Side-chain changes in a minibinder against YsnE

The binder covers a mixed surface on YsnE, a putative N-acetyltransferase from Bacteroidota: a helical patch of aromatic and aliphatic side chains with an acidic edge, charged residues on nearby strands, and adjoining loops. It is a helical minibinder of 93 residues that meets this surface mainly through helices 1 and 3.

Target sequence: MIQLIRTDSGNKDFIELVKHLDADLAEKDGDDHAFYNQFNKIDKIKFVVVAYESGKPLGCGAIKEFDPVTMEVKRMFVHHENRGKGIASKILSELENWAKELSFSKCVLETGKRQKEAIELYKKNNYQLISNYGQYIGVENSLCFEKELK

Starting binder sequence: SEEAQEERDSRFIEQMERAFRGYLAWRKTGKGAEAIVRRLRDMLGRVEEQSPEVRDLFRALLQHVLKNPGFAALVARDYPEDYAAFQAVIASQ

The two are predicted to dock like this:
Amino acid sequence: MIQLIRTDSGNKDFIELVKHLDADLAEKDGDDHAFYNQFNKIDKIKFVVVAYESGKPLGCGAIKEFDPVTMEVKRMFVHHENRGKGIASKILSELENWAKELSFSKCVLETGKRQKEAIELYKKNNYQLISNYGQYIGVENSLCFEKELK
Amino acid sequence: SEEAQEERDSRFIEQMERAFRGYLAWRKTGKGAEAIVRRLRDMLGRVEEQSPEVRDLFRALLQHVLKNPGFAALVARDYPEDYAAFQAVIASQ
């Protein structure tokens, strides 16, 4: 019933889903949406998964190379009405399988301390909390996670 | 080469997203301005290496975040040299 489609950031359903992620982050400000839309037109991501049910897009996620053995998980979003149904975990698992097929051995990610649903998702999927990496070093409100892909 | 340019652009674009998300978080929490300014400063040091459309997007990012009066006042007060450099980019064609 749930179908996972491997695609890229040019996929129109992905583009529309990401706008909802922007709305969650940029409440009440249309100028934020306009800027992020301009940004997304230029930011090309090669590895995107969109989840469908009967042709209807339910959610998405992406991976982008972080280093030669590590993929960073980005753009995870599931419509609120479809949460709690394991859709985010299915998307994440497909992204992890794809990373393994591409010969990557690890996934990393960052999420905000207040993103309780995201934190529970990653813990449930066997991600482990790690010291903040890169630009997140010293950023108290960021949590970084990793998972070795076996 | 085109491959090297694409890699420079891609890394720069990643930094722009992180700066923008940091700004959104700052607007909600009031925290993290130093990290945002530091990132914008580092990007400014590399912006001329990027393709024209990426350079234009960076200018738009600066315009967007500094349009917020609270953020602009903070940067002007606490990071005056960075503020002047950012405004110079905004003013350029």

All structures and effects on binding are evaluated in silico rather than measured. Each mutant is made from the working design, the best so far, and its changes are carried forward only if it ranks higher.

The first mutant has tyrosine in place of His64, a helix 3 residue that lies against target Asp31 and Asp32 and hydrogen-bonds to the latter. Once this change is made, the predicted interaction is about as strong as in the working design. The tyrosine keeps that bond, adds bonds to the backbone of both aspartates and touches target Phe35. Salt bridges lost from helix 1 may offset these gains.

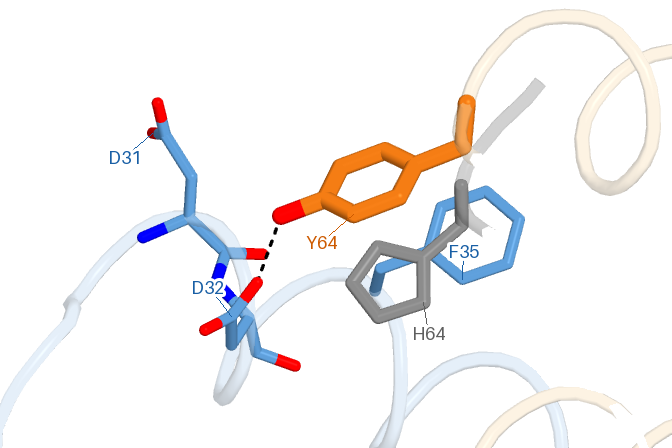
Tyrosine (orange) in place of binder His64 (gray), with target Asp31, Asp32 and Phe35 in blue. Dashes in these pictures mark polar contacts in a single prediction; the text counts only contacts that most of the models share.

The next mutant combines methionine in place of Phe20 with tyrosine in place of Arg39. Phe20, on helix 1, rests against target Asp32, Phe35 and Tyr36, while Arg39, on helix 2, hydrogen-bonds to the backbone of target Gln135. The pair amounts to a large downgrade in predicted binding. The model cannot place this binder reliably. Loss of aromatic packing is a plausible cause, although the two changes are not separated.

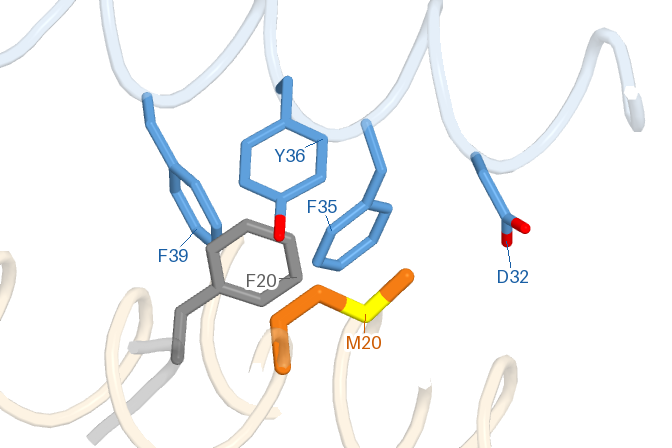
Methionine in place of binder Phe20, with target Asp32, Phe35, Tyr36 and Phe39.

Valine in place of Leu61 alters a helix 3 residue that touches target Phe35. Against the working design, predicted binding is weaker. No dependable bound arrangement emerges, but the shorter, beta-branched valine probably reaches the ring less well and is less suited to a helix.

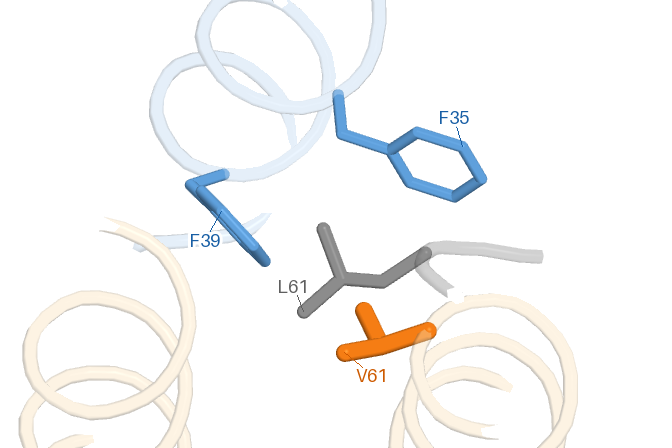
Valine in place of binder Leu61, with target Phe35 and Phe39.

Leucine in place of Glu17 changes a helix 1 residue that contacts target Phe39, pairs with target Lys74 and Arg75, and lies near the like charge of target Asp43. Next to the working design, this mutant is predicted to bind about equally well. Leucine retains the Phe39 contact, and binder Glu14 takes up the bridge to Arg75. Together with relief of repulsion, this may compensate for the lost ion pairs.

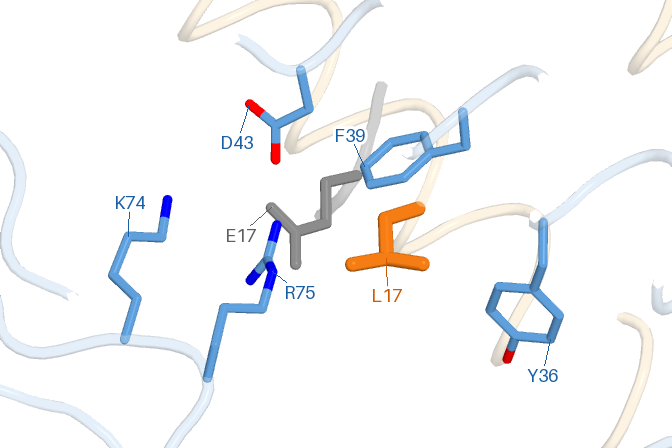
Leucine in place of binder Glu17, with target Tyr36, Phe39, Asp43, Lys74 and Arg75.

Another mutant carries glutamine in place of Lys28 and lysine in place of Leu57. Lys28, on helix 1, only grazes target Asp24 and Arg114, whereas Leu57, on helix 3, nestles among target Phe35, Gln38, Phe39 and Ile42. Once both are introduced, the modelled interaction weakens sharply. The binder's position becomes uncertain. A charge in the hydrophobic patch is the likelier cause, though neither change is tested alone.

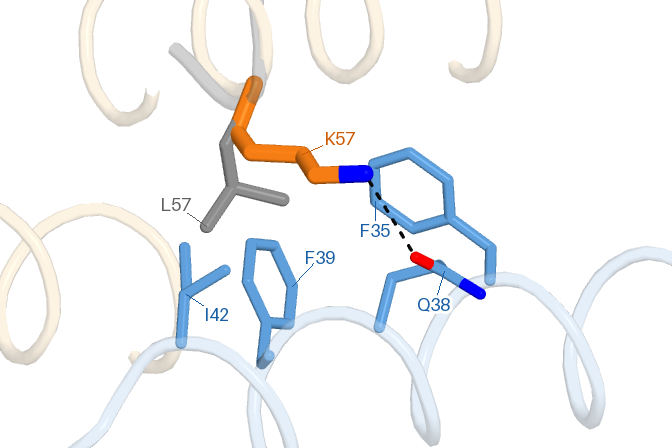
Lysine in place of binder Leu57, with target Phe35, Gln38, Phe39 and Ile42.

Valine in place of Phe20 and threonine in place of Leu57 alter two binder residues that share target Phe35 and between them cover much of the helical patch. With these changes, predicted binding falls. The binder shifts, leaving its valine on target Phe39 and its threonine on target Phe39 and Ile42. Neither reaches Phe35, and new polar contacts from binder Glu3 and Ser10 apparently cannot make up for the reduced packing.

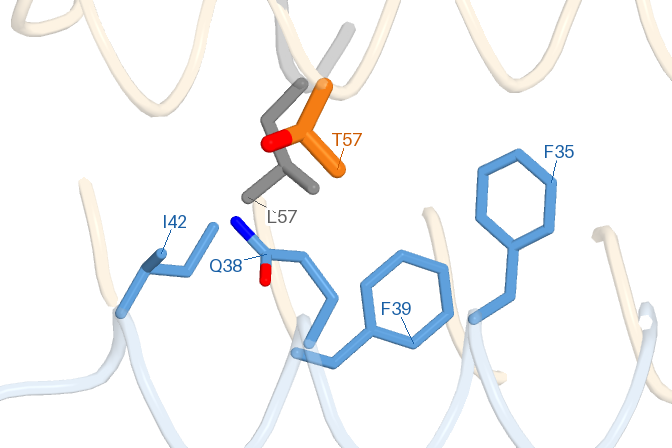
Threonine in place of binder Leu57, with target Phe35, Gln38, Phe39 and Ile42.

Lysine in place of Leu61 returns to the helix 3 position beside target Phe35. Once this change is made, the predicted interaction is severely undermined. The model settles on no clear complex. The loss exceeds that with valine, suggesting that this nonpolar site tolerates a charge even less than a shorter side chain.

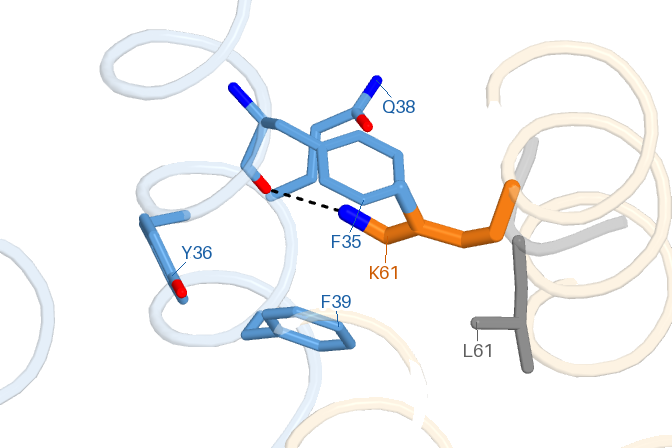
Lysine in place of binder Leu61, with target Phe35, Tyr36, Gln38 and Phe39.

Phenylalanine in place of Arg21 replaces a helix 1 residue that hydrogen-bonds to target Tyr36 and sits near the positive charge of target Arg75. The change is best regarded as neutral for predicted binding. The new ring lies against target Leu25 and Tyr36, so added packing and reduced repulsion seem to balance the missing hydrogen bond.

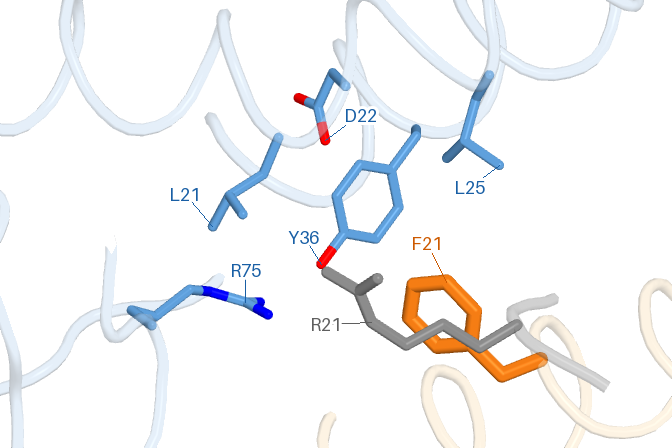
Phenylalanine in place of binder Arg21, with target Leu25, Tyr36 and Arg75 among the residues shown.

Tryptophan in place of Ile13 changes a helix 1 residue seated against target Phe39, Ile42 and Asp43. Compared with the working design, computed binding is far weaker. There is no trustworthy structure from which to read new contacts, but the indole ring is probably too bulky for the space that isoleucine fills.

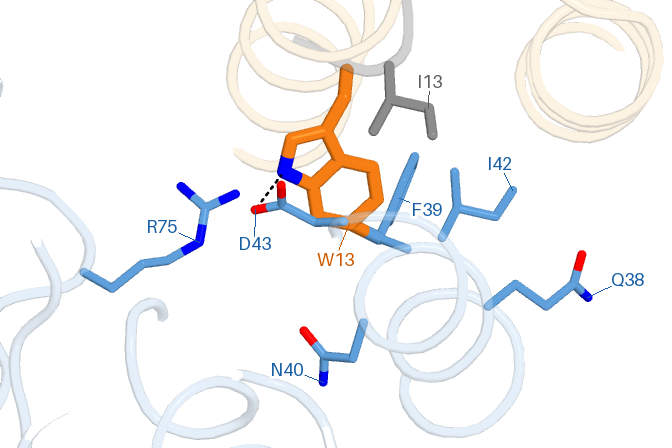
Tryptophan in place of binder Ile13, with target Phe39, Ile42, Asp43 and their neighbours.

Lysine in place of Glu14 is next combined with leucine in place of Glu17. On helix 1, Glu14 bridges to target Lys64 and Lys74 near target Glu72, and Glu17 bridges to target Lys74 and Arg75. Next to the working design, the mutant is expected to bind worse. Its placement is unresolved. Since the leucine alone is neutral, the added lysine is implicated, probably because it faces positive target residues with neither acid left to pair with them.

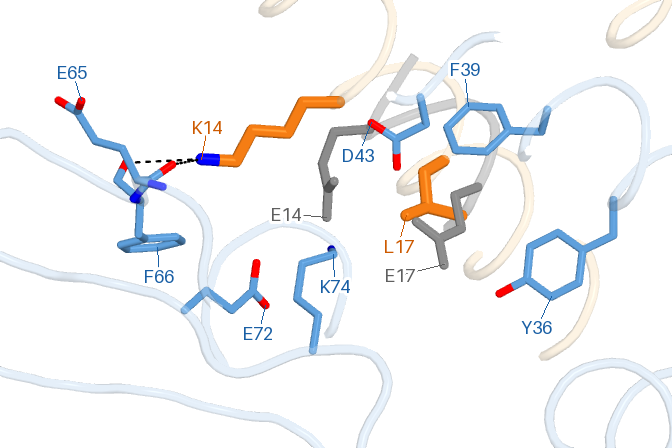
Lysine in place of binder Glu14 and leucine in place of binder Glu17, with target residues including Phe39, Asp43, Glu72 and Lys74.

Aspartate in place of Arg39 reverses the charge of the helix 2 residue that touches target Gln135. Once it is introduced, the predicted interaction persists essentially unaltered. The aspartate makes no lasting target contact, while binder Glu14 and Arg18 gain hydrogen bonds to Gln135. The original arginine's contribution therefore appears replaceable.

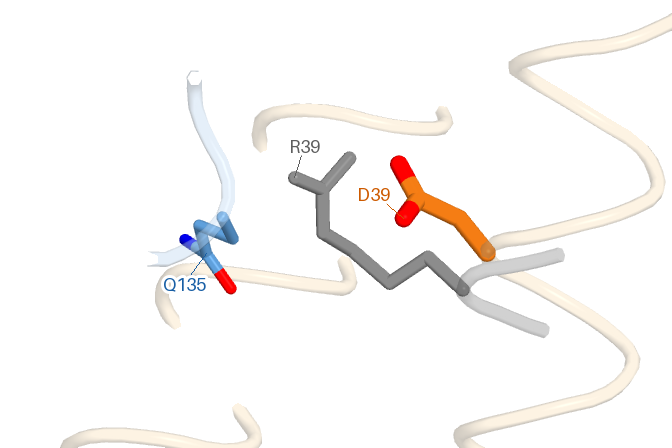
Aspartate in place of binder Arg39, with target Gln135.

Aspartate in place of Glu14 shortens the binder acid that pairs with target Lys64 and Lys74. With this change, predicted binding rises, and the mutant becomes the working design. Both salt bridges remain, although target Asp43 and Glu72 are close by. Binder Ser10 gains a hydrogen bond to Lys64, and binder Met16 and Phe20 meet target Phe39 as binder Ile13 loses it. The shorter acid may let helix 1 settle more favorably.

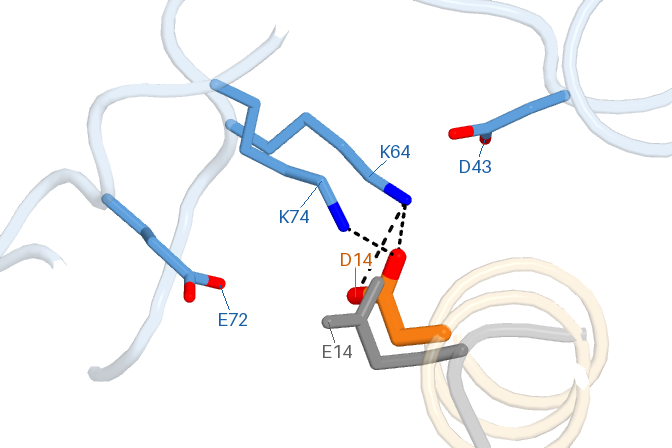
Aspartate in place of binder Glu14, with target Asp43, Lys64, Glu72 and Lys74.

Alanine in place of Arg18 trims a helix 1 residue that now lies against target Gln135 and Tyr136 and hydrogen-bonds to the tyrosine. Next to the working design, the mutant is predicted to bind better, and the change is kept. Alanine still touches Gln135, and binder Gln15 comes into contact with it too. A small side chain may fit this loop more easily, though the contacts alone do not explain the gain.

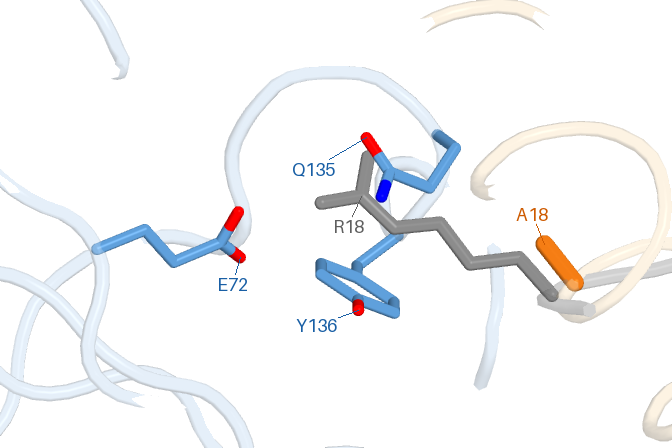
Alanine in place of binder Arg18, with target Glu72, Gln135 and Tyr136.

Arginine in place of Glu7 reverses a charge early in helix 1, where the glutamate has no persistent target contact. Once this change is made, the modelled interaction is strengthened, and the arginine joins the working design. It forms a salt bridge with target Glu65, while binder Glu6 pairs with target Lys46. Better charge matching at the rim is the likely reason.

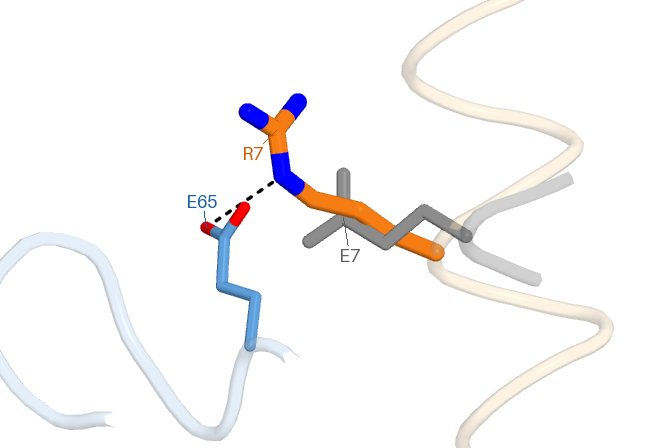
Arginine in place of binder Glu7, with target Glu65.

Isoleucine in place of Leu57 moves the branch point of the binder side chain that contacts target Phe35, Gln38, Phe39 and Ile42. This counts as a downgrade in predicted binding, so leucine stays. Isoleucine reaches only Phe39 and Ile42, as threonine does, which suggests that shape matters here as well as hydrophobicity.

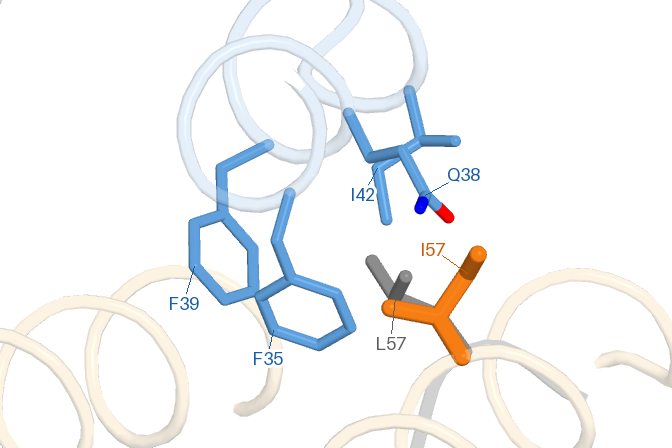
Isoleucine in place of binder Leu57, with target Phe35, Gln38, Phe39 and Ile42.

Methionine in place of Arg39 is paired with tyrosine in place of His64. The binder's arginine bonds to the backbone of target Gln135, and its histidine now touches target Asp31 and Phe35 and bonds to target Asp32. Against the working design, predicted binding is stronger, and both changes are carried forward. The tyrosine adds backbone hydrogen bonds to both aspartates. The methionine merely brushes target Gln135 and Val139, but binder Arg38 gains a bond to the backbone of target Ile137. Tyrosine alone is neutral in the starting design, so the gain may depend on the methionine, the pairing or the intervening changes.

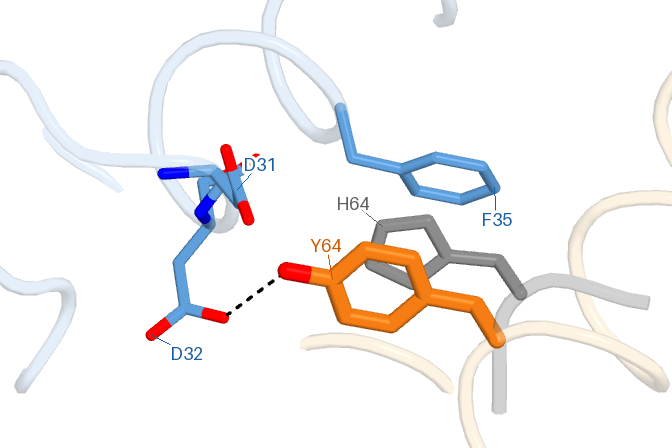
Tyrosine in place of binder His64, with target Asp31, Asp32 and Phe35.

Tryptophan in place of Glu3 and lysine in place of Arg27 alter opposite ends of helix 1, where the glutamate skims target Lys46 and the arginine pairs with target Asp32. Next to the working design, the mutant is predicted to bind about equally well, and neither change is kept. The tryptophan finds no stable partner and the lysine preserves the salt bridge, so either positive side chain seems to serve.

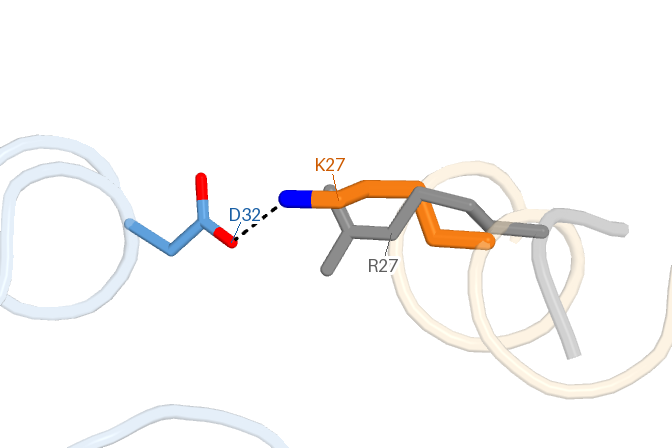
Lysine in place of binder Arg27, with target Asp32.

The best design overall has arginine in place of Glu7, aspartate in place of Glu14, alanine in place of Arg18, methionine in place of Arg39 and tyrosine in place of His64. Its predicted binding is far better than that of the start, and its interface is modelled with confidence.

Final binder sequence: SEEAQERRDSRFIDQMEAAFRGYLAWRKTGKGAEAIVRMLRDMLGRVEEQSPEVRDLFRALLQYVLKNPGFAALVARDYPEDYAAFQAVIASQ

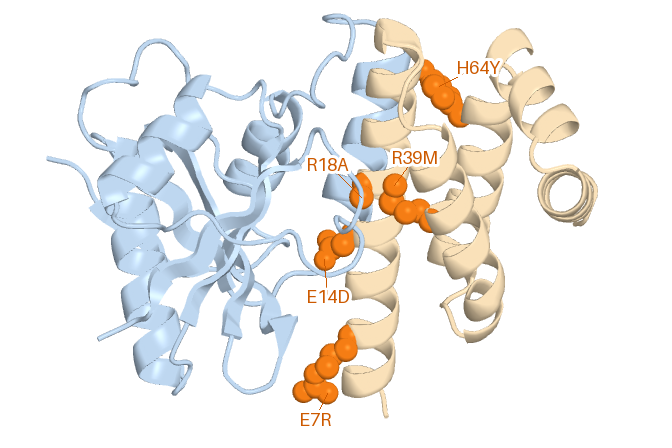
The whole final complex, with the target in pale blue, the binder in pale orange and the side chains that differ from the start as orange spheres.

The predictions favor a closely fitted nonpolar center, with binder Ile13, Phe20, Leu57 and Leu61 covering target Phe35, Tyr36, Phe39 and Ile42, although the evidence for Phe20 comes only from paired changes. Around it, they favor a short acid at binder position 14 facing target Lys64 and Lys74, a small residue at 18 beside target Gln135, and positive residues at 7 and 27 for target Glu65 and Asp32. Tyrosine at binder position 64 suits the acidic edge when accompanied by methionine at 39, and positions 17 and 21 tolerate hydrophobic replacements. The changes to avoid in the binder are great bulk at 13, lysine or beta-branched residues at 57 and 61, and probably a positive charge at 14 or loss of the aromatic ring at 20.